# A nanobody against a Flavobacteriaceae DUF2867 protein

The starting design is a nanobody that lays CDR2 along a strand of its target, a DUF2867 domain-containing protein from Flavobacteriaceae, and rests CDR3 against a neighbouring helix. Every structure here is computed, and every binding outcome is inferred from those models rather than measured.

Target sequence: MKVKLEDTPDTSGIKHALSKVDFKDTFSTTNHVHSLDTIMTMIFGTMPRWVMYLMDLRNALVKRLGLETVNPRDFDEQTKIGDENAFFKIYSREKNEIVLGADDKHLNFRVSIYNSNAPKHNIKVTTLVEYNNLLGKVYMGVIKPFHVLVVKHMVKQAYHIEKNLI

Starting nanobody: QVQLQESGGGLVQPGGSLRLSCAASGDVSSIYAVGWYRQSPGKQRELVATINGYGFIIHVYSVKGRFTISRENAKNAWYLQMNSLKPEDTGVYYCHAYLRGNRFSWGQGTQVTVSS

Predicted complex (target, then binder):
């Protein structure tokens, strides 16, 4: 199994990622070859068209609810300056853990990419959410099935087994 | 194969600005994401920022508000706008492409030196 749902690990990055955690889940995969920076690029670098379509649909729904939208296709770097253009920010980088995410007025969002150094499923990708208000809670409830589909696909992109290793 | 050529590095005073450019040639349709990495003296190469083909941007927090990654689709070019430069930003900056088939391509690097 390339991607597996797991209990969230007890790491420093996860402990300090948010002041309050209202939602969390963890999906794991195997990769002993690449650095965490590379694994992060593999996870977020390949976003298929069906994910973009689902994000467009999600943004339309949340706009009708008065929530802020972030659309990756709306970024035009020739007109953007500063971190307001960023979709995700890296909040911390440690030897075995990267924490990235974003904040908005309704919820705060973090992703931990952690290398446990286990023989299998060593790469653990944890999503953490803090609700800032009731609209944030409603939003998360609406997008949860979408979130699971997208995250499982993106974590699968980080799967790698080196056949030439002894 | 994809070839990456960086430009725009140099010597700059603290507080100054530089704009790094990365031009891609070859099989550019195979590029999923482009990032900028930097290597400070005596340290490992570290990610600064990436952008994928659908506009997802990731910046390291340490450059928040100072550096902006961008791309120009028509020219197959990517940029790193670097403002409010500090001596700790000194290093070699590399353009990095993530390609179809879990392959990667690196540019040659461009030196950025922030010193009075």
């Amino acid at each position: 199994m390339k991607v597996k749902l797991e209990d969230t690990p007890d790491t420093s990055g996860i402990k300090h990622a948010l002041s309050k955690v209202d939602f969390k889940d963890t999906f794991s995969t195997t990769n002993h070859v690449h650095s965490l920076d590379t694994i992060m690029t593999m996870i977020f670098g390949t976003m298929p068209r069906w994910v973009m379509y689902l994000m467009d649909l999600r943004n339309a729904l949340v706009k009708r609810l008065g929530l802020e939208t972030v659309n990756p296709r709306d970024f035009d770097e020739q007109t953007k300056i500063g971190d307001e253009n960023a979709f995700f920010k890296i909040y911390s980088r440690e030897k075995n853990e990267i924490v990235l995410g974003a904040d908005d007025k309704h919820l705060n969002f973090r992703v931990s990419i952690y290398n446990s150094n286990a023989p299998k499923h060593n790469i653990k990708v944890t999503t953490l959410v803090e609700y800032n208000n009731l609209l944030g809670k409603v939003y998360m409830g609406v997008i949860k099935p979408f979130h699971v589909l997208v995250v499982k696909h993106m974590v699968k992109q980080a799967y790698h087994i080196e056949k030439n290793l002894i | 194969q994809v070839q990456l050529q960086e430009s725009g590095g140099g010597l700059v005073q603290p507080g100054g600005s530089l704009r790094l450019s990365c031009a891609a040639s070859g099989d550019v349709s195979s590029i999923y994401a482009v990032g900028w990495y930097r290597q400070s003296p005596g340290k490992q190469r570290e990610l600064v920022a990436t952008i994928n083909g659908y506009g997802f941007i990731i910046h390291v927090y340490s450059v928040k508000g100072r550096f902006t990654i961008s791309r120009e689709n028509a020219k197959n070019a990517w940029y790193l706008q670097m403002n409010s430069l500090k001596p700790e930003d000194t290093g070699v900056y590399y353009c990095h492409a993530y390609l179809r088939g879990n392959r990667f391509s690196w540019g040659q690097g461009t030196q950025v030196t922030v010193s009075s």

Numbering runs sequentially along each chain, with no antibody scheme. Binder Ile57, His59 and Tyr61 pair their backbones with target Phe88 and Ile90. Binder Ile58 sits among target Met40, Phe44, Phe88, Ile90 and Leu100, while binder Tyr54 and Phe56 cover target Met47. In CDR3, Tyr98 and Phe104 lie against the helix carrying target Met42, and framework Glu46 forms a salt bridge with target Arg93.

## The nonpolar faces of CDR2 and CDR3

The first design combines Y54Q and F56N, and it comes out behind the start in the prediction. The original rings share target Met47, with Tyr54 also reaching target Met52 and Phe56 reaching target Met55, Pro72 and Phe87. The variant cannot be placed reliably, but polar amides are probably poor partners for so greasy a surface.

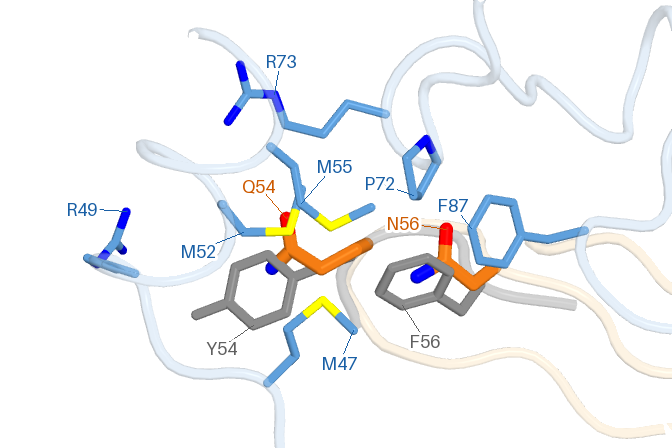
Y54Q and F56N overlaid on the earlier pose near target Met47, Met52 and Phe87, with old side chains gray, new ones orange and target residues blue. Dashes in these pictures mark polar contacts in a single prediction; the discussion ignores those that don't recur across predictions.

Pairing I57L with Y98W is predicted to diminish binding. In the start, binder Ile57 leans on target Phe75, and binder Tyr98 on target Thr41, Met42 and Thr46. Both swaps keep a largely nonpolar character, so shape may be the trouble, though there is no dependable model to show it.

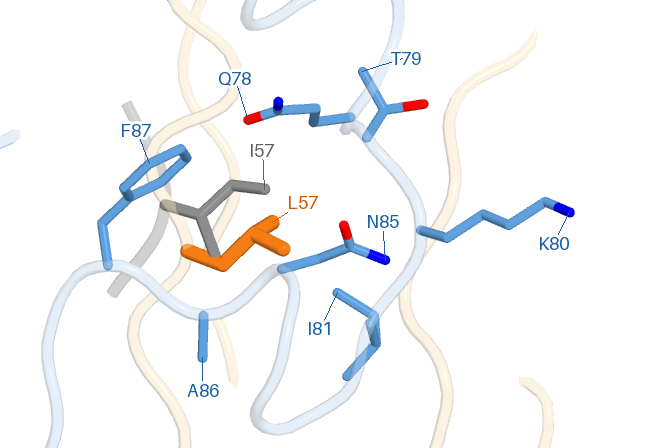
I57L beside target Asn85, Ala86 and Phe87.

With G55E, Y98F and F104D, the design comes out behind in the prediction, and the start remains the current lead. Binder Gly55 only grazes target Pro72 and Phe75, whereas binder Phe104 covers target His34, Thr38 and Met42. The new pose is uncertain. Bringing carboxylates to these surfaces may be costly, but that cannot be separated from losing the Tyr98 hydroxyl.

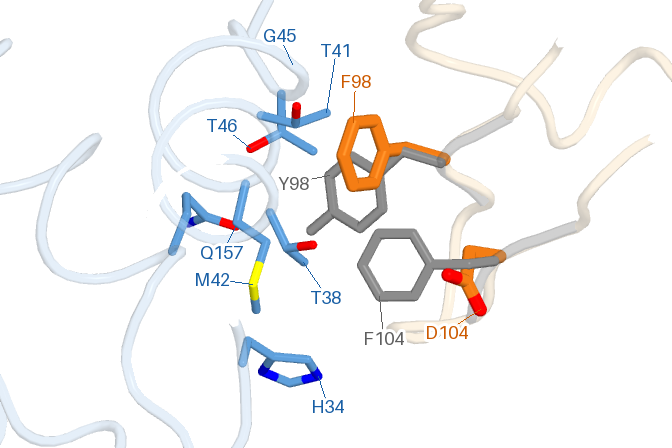
Y98F and F104D overlaid on the earlier pose near target His34, Thr38, Met42 and Thr46.

## The paired strand and the CDR3 contacts

The single swap I57K is predicted to boost binding greatly, and this design becomes the current lead. Lys57 keeps the backbone hydrogen bond to target Phe88 and trades target Phe75 for Phe87, while binder Asn102 gains a hydrogen bond to target His160. Lysine may suit the spot because its carbon chain can lie against a ring with its charge in water, though these contacts hardly explain the size of the gain.

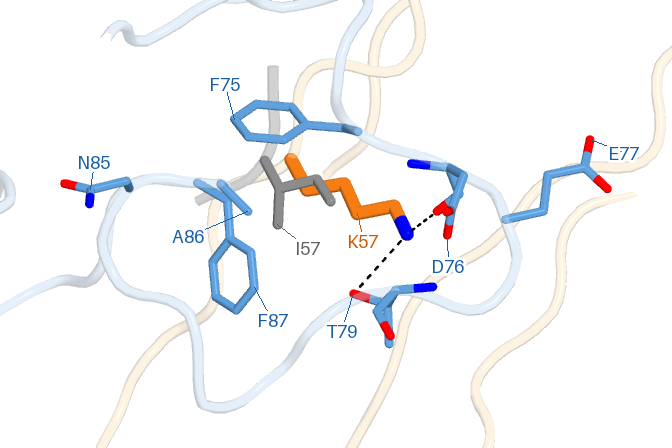
I57K with target Phe75, Asp76, Glu77 and Phe87.

Adding H59V and N102Q puts the design ahead in the prediction, and both swaps carry forward. Val59 preserves the histidine's contact with target Phe87 and its backbone bonds to target Phe88 and Ile90. Gln102 retains the contacts with target Met42, Tyr159 and His160 and adds a hydrogen bond to the backbone of target Gln157. Either glutamine's longer reach or valine's preference for strands could be responsible.

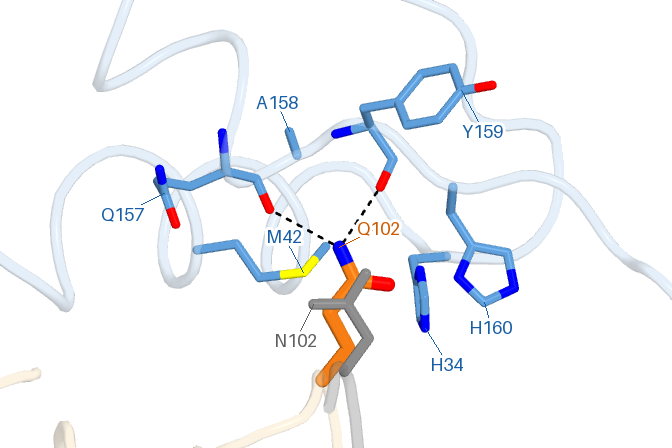
N102Q among target Met42, Gln157, Tyr159 and His160.

K57Y comes out far behind the current lead in the prediction. Lys57 only brushes target Phe87 and Phe88 in this lead's model, and the tyrosine settles on target Ala86. Elsewhere, binder Leu47 loses its backbone hydrogen bond to target Arg93, and binder Tyr61 leaves target Tyr91. The ring seems to disturb the fit well beyond its own position.

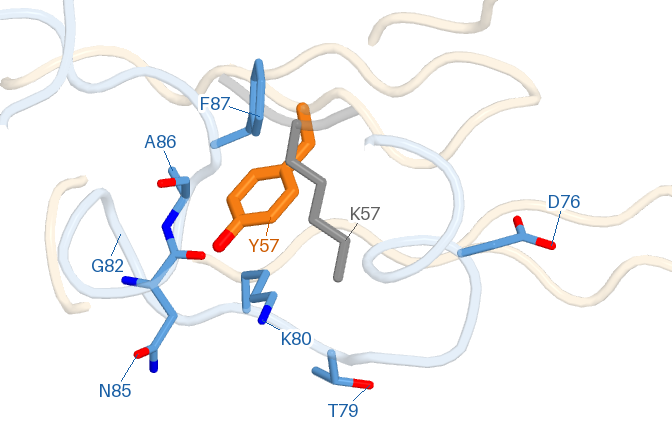
K57Y near target Asn85, Ala86 and Phe87.

Together, K57A and V59H are predicted to diminish binding sharply. Ala57 makes a backbone bond to target Phe87, but His59 only skims the strand that Val59 bonds to, and binder Tyr61 loses its hold on target Ile90 and Tyr91. The pairing appears to loosen. Since histidine pairs normally in earlier leads, alanine or the combination is the likelier cause.

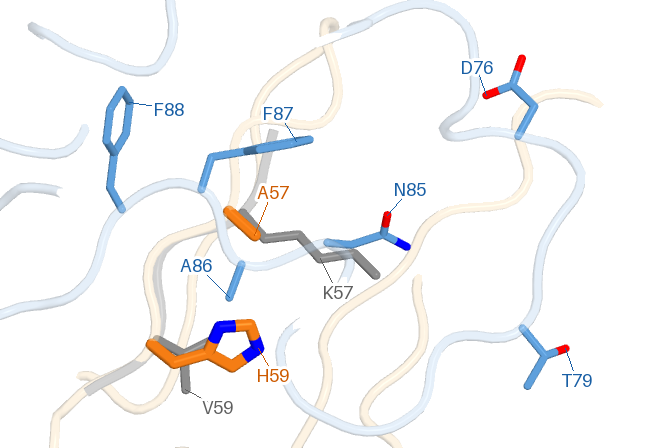
K57A and V59H along target Ala86, Phe87 and Phe88.

The F104Y design falls far behind in the prediction. Phenylalanine here rests on target His34, Thr38 and Met42, and the swap adds only a hydroxyl, yet no trustworthy pose emerges. Perhaps that group finds neither room nor a hydrogen-bond partner.

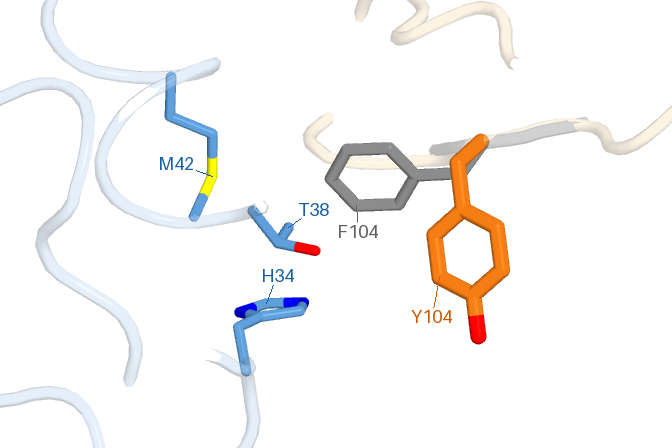
F104Y overlaid on the earlier pose beside target His34, Thr38 and Met42.

## The methionine patch and the hydrophobic pocket

A design carrying G53R, Y54V and L99I comes out ahead in the prediction and takes over as the current lead, with all three swaps. Where Tyr54 touches only target Met52 in the preceding lead, Val54 meets target Met47, Arg49 and Met52. Binder positions 53 and 99 make no persistent contact before or after. A closer fit by the compact valine is the natural reading, although no design isolates it.

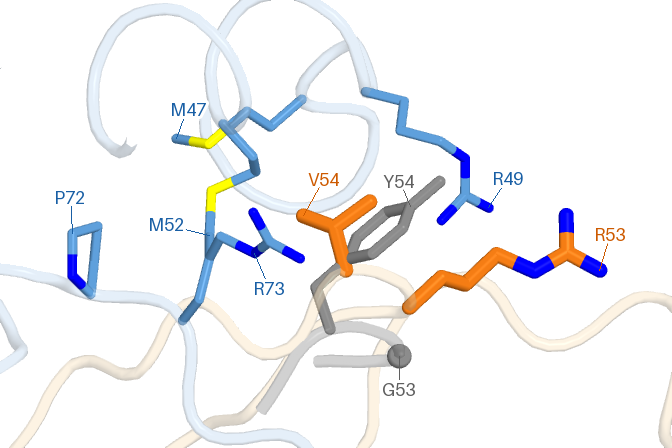
Y54V and G53R near target Met47, Arg49 and Met52.

Combining F56L, I58T and Y98K is predicted to diminish binding greatly. In the current lead, Phe56 lies on target Phe44, Met47 and Phe88, Ile58 fills the adjoining pocket, and Tyr98 spans target Thr41, Met42, Gly45 and Thr46. The variant has no reliable placement. Shrinking one side chain, making another polar and charging the third probably sacrifices too much nonpolar packing.

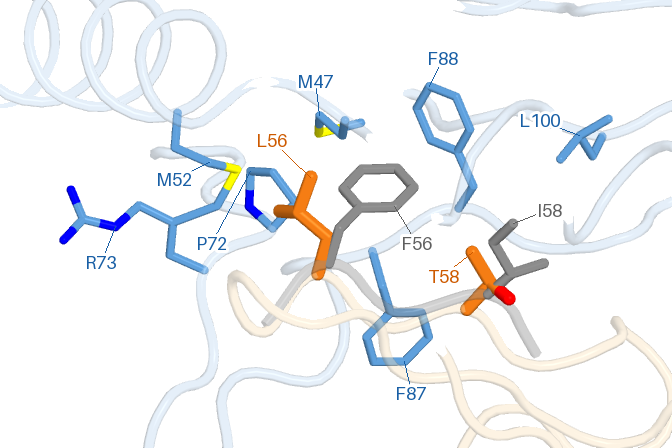
I58T and F56L overlaid on the earlier pose with target Met47, Phe88 and Leu100.

On its own, I58D lands far behind in the prediction. The isoleucine is surrounded by target Met40, Phe44, Ile90 and Leu100, whose side chains offer nothing to compensate a buried charge. No convincing complex is modelled, which fits the expected cost of stripping water from an aspartate.

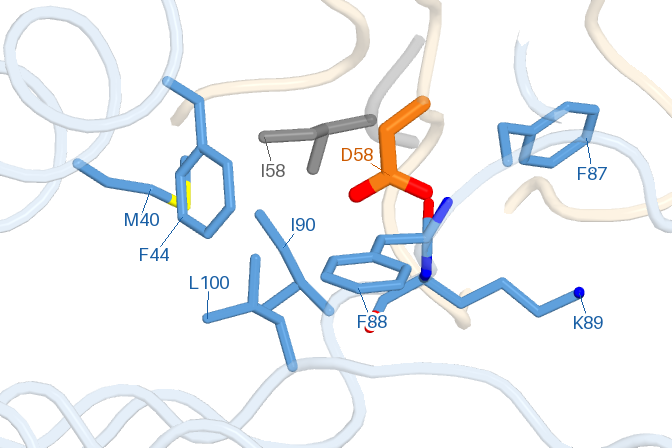
I58D overlaid on the earlier pose among target Met40, Phe44, Ile90 and Leu100.

V54L, F56V and K57Y together come out behind in the prediction. Leu54 keeps the valine's partners, while Val56 holds target Met47 and Phe88 but no longer reaches Phe44. Tyr57 keeps the backbone bond to target Phe88 and moves from target Phe87 to Ala86. Either loss could matter, and tyrosine at 57 has already fared poorly alone.

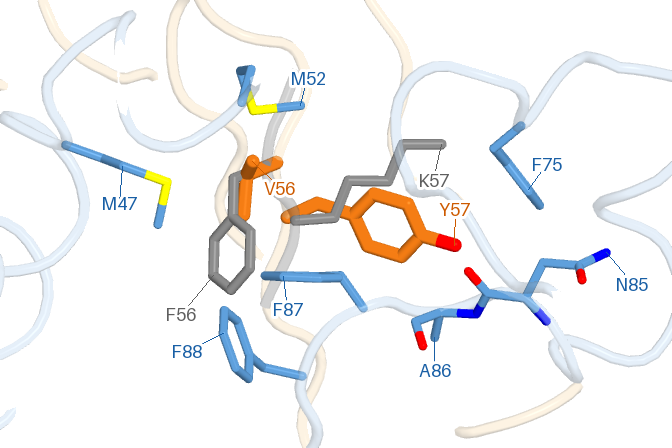
K57Y and F56V near target Met47, Ala86, Phe87 and Phe88.

## The CDR2 strand and its flanks

V59P is predicted to diminish binding. Valine touches target Phe87 and Lys89 and bonds to the backbones of target Phe88 and Ile90. Proline keeps only the Ile90 bond, as one might expect of a residue with no amide hydrogen to donate. The nanobody also shifts, separating its Tyr37 from target Asp37 and breaking the salt bridge from its Glu46 to target Arg93.

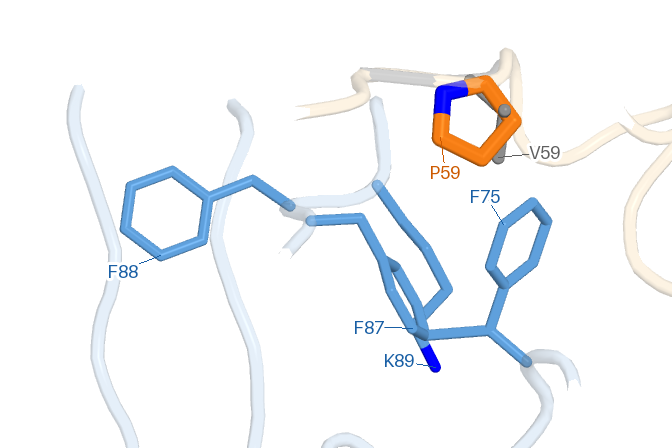
V59P beside target Phe87, Phe88 and Lys89.

With F56I, the design comes out behind in the prediction. Isoleucine retains target Met47 but gives up target Phe44 and Phe88, and binder Leu47 loses target Met40. Being hydrophobic is apparently not enough here, and the ring's reach seems to matter.

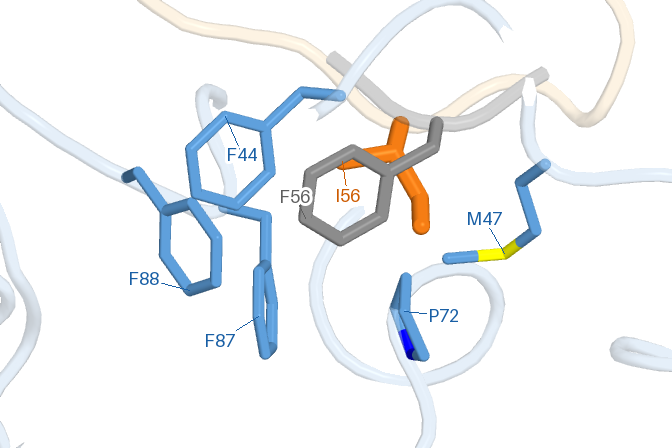
F56I with target Phe44, Met47 and Phe88.

The pair N52S and F104L is predicted to diminish binding. Ser52 still touches target Gly45 but lacks the asparagine's hydrogen bond to the backbone of target Phe44. Leu104 keeps target Thr38 and loses His34 and Met42. Binder Gln102 picks up target His34, but binder Val54 and Tyr98 lose target Met47 and Gly45, respectively. Both replacements may simply be too short.

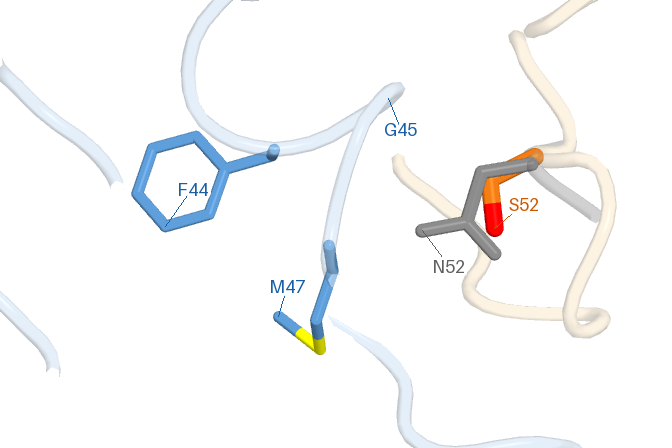
N52S near target Phe44, Gly45 and Met47.

A design with N52Y, V59D and Q102L comes out far behind in the prediction. It removes the binder amides that bond to target Phe44, Gln157, Tyr159 and His160, and puts a charged, poor strand former where valine meets target Phe87. Any of these could hurt, and the pose is too uncertain to tell them apart.

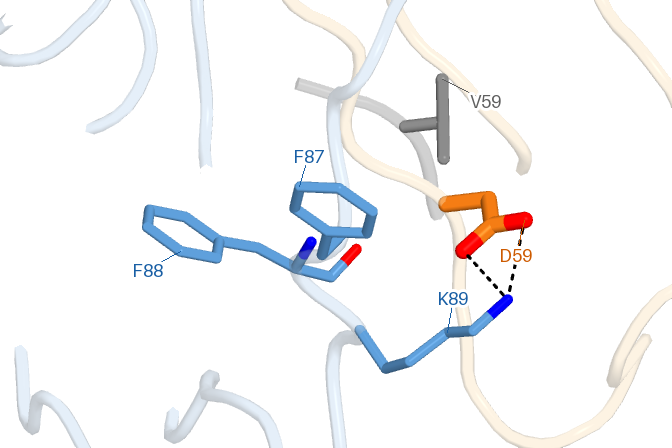
V59D beside target Phe87, Phe88 and Lys89.

## The whole interface

The best design overall carries G53R, Y54V, I57K, H59V, L99I and N102Q. It comes out far ahead of the start in the prediction, and its interface is modelled with confidence.

Final nanobody: QVQLQESGGGLVQPGGSLRLSCAASGDVSSIYAVGWYRQSPGKQRELVATINRVGFKIVVYSVKGRFTISRENAKNAWYLQMNSLKPEDTGVYYCHAYIRGQRFSWGQGTQVTVSS

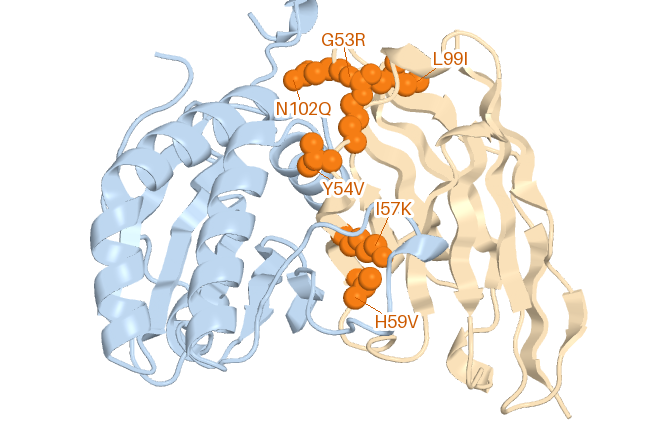
The final complex, with the target pale blue, the binder pale orange and side chains that differ from the start as orange spheres.

The predictions favor a binder whose residues 57 to 61 pair as a strand with target Phe88 and Ile90, with binder Ile58 in the hydrophobic pocket and binder Phe56 spanning target Phe44, Met47 and Phe88. Lysine at binder position 57 is the only gain traced to a single swap. Compact valines at 54 and 59 and a long amide at 102 belong to favored combinations. Around that core, the best design keeps Asn52 for hydrogen bonding, Tyr98 and Phe104 against the target helix, and Glu46 opposite target Arg93.

The predictions disfavor aspartate at binder position 58, proline at 59, tyrosine at 57 or 104, and smaller side chains in place of Phe56. Designs that alter Asn52 or Tyr98 also fall behind, though always with other swaps present, so the case for keeping those residues is less direct.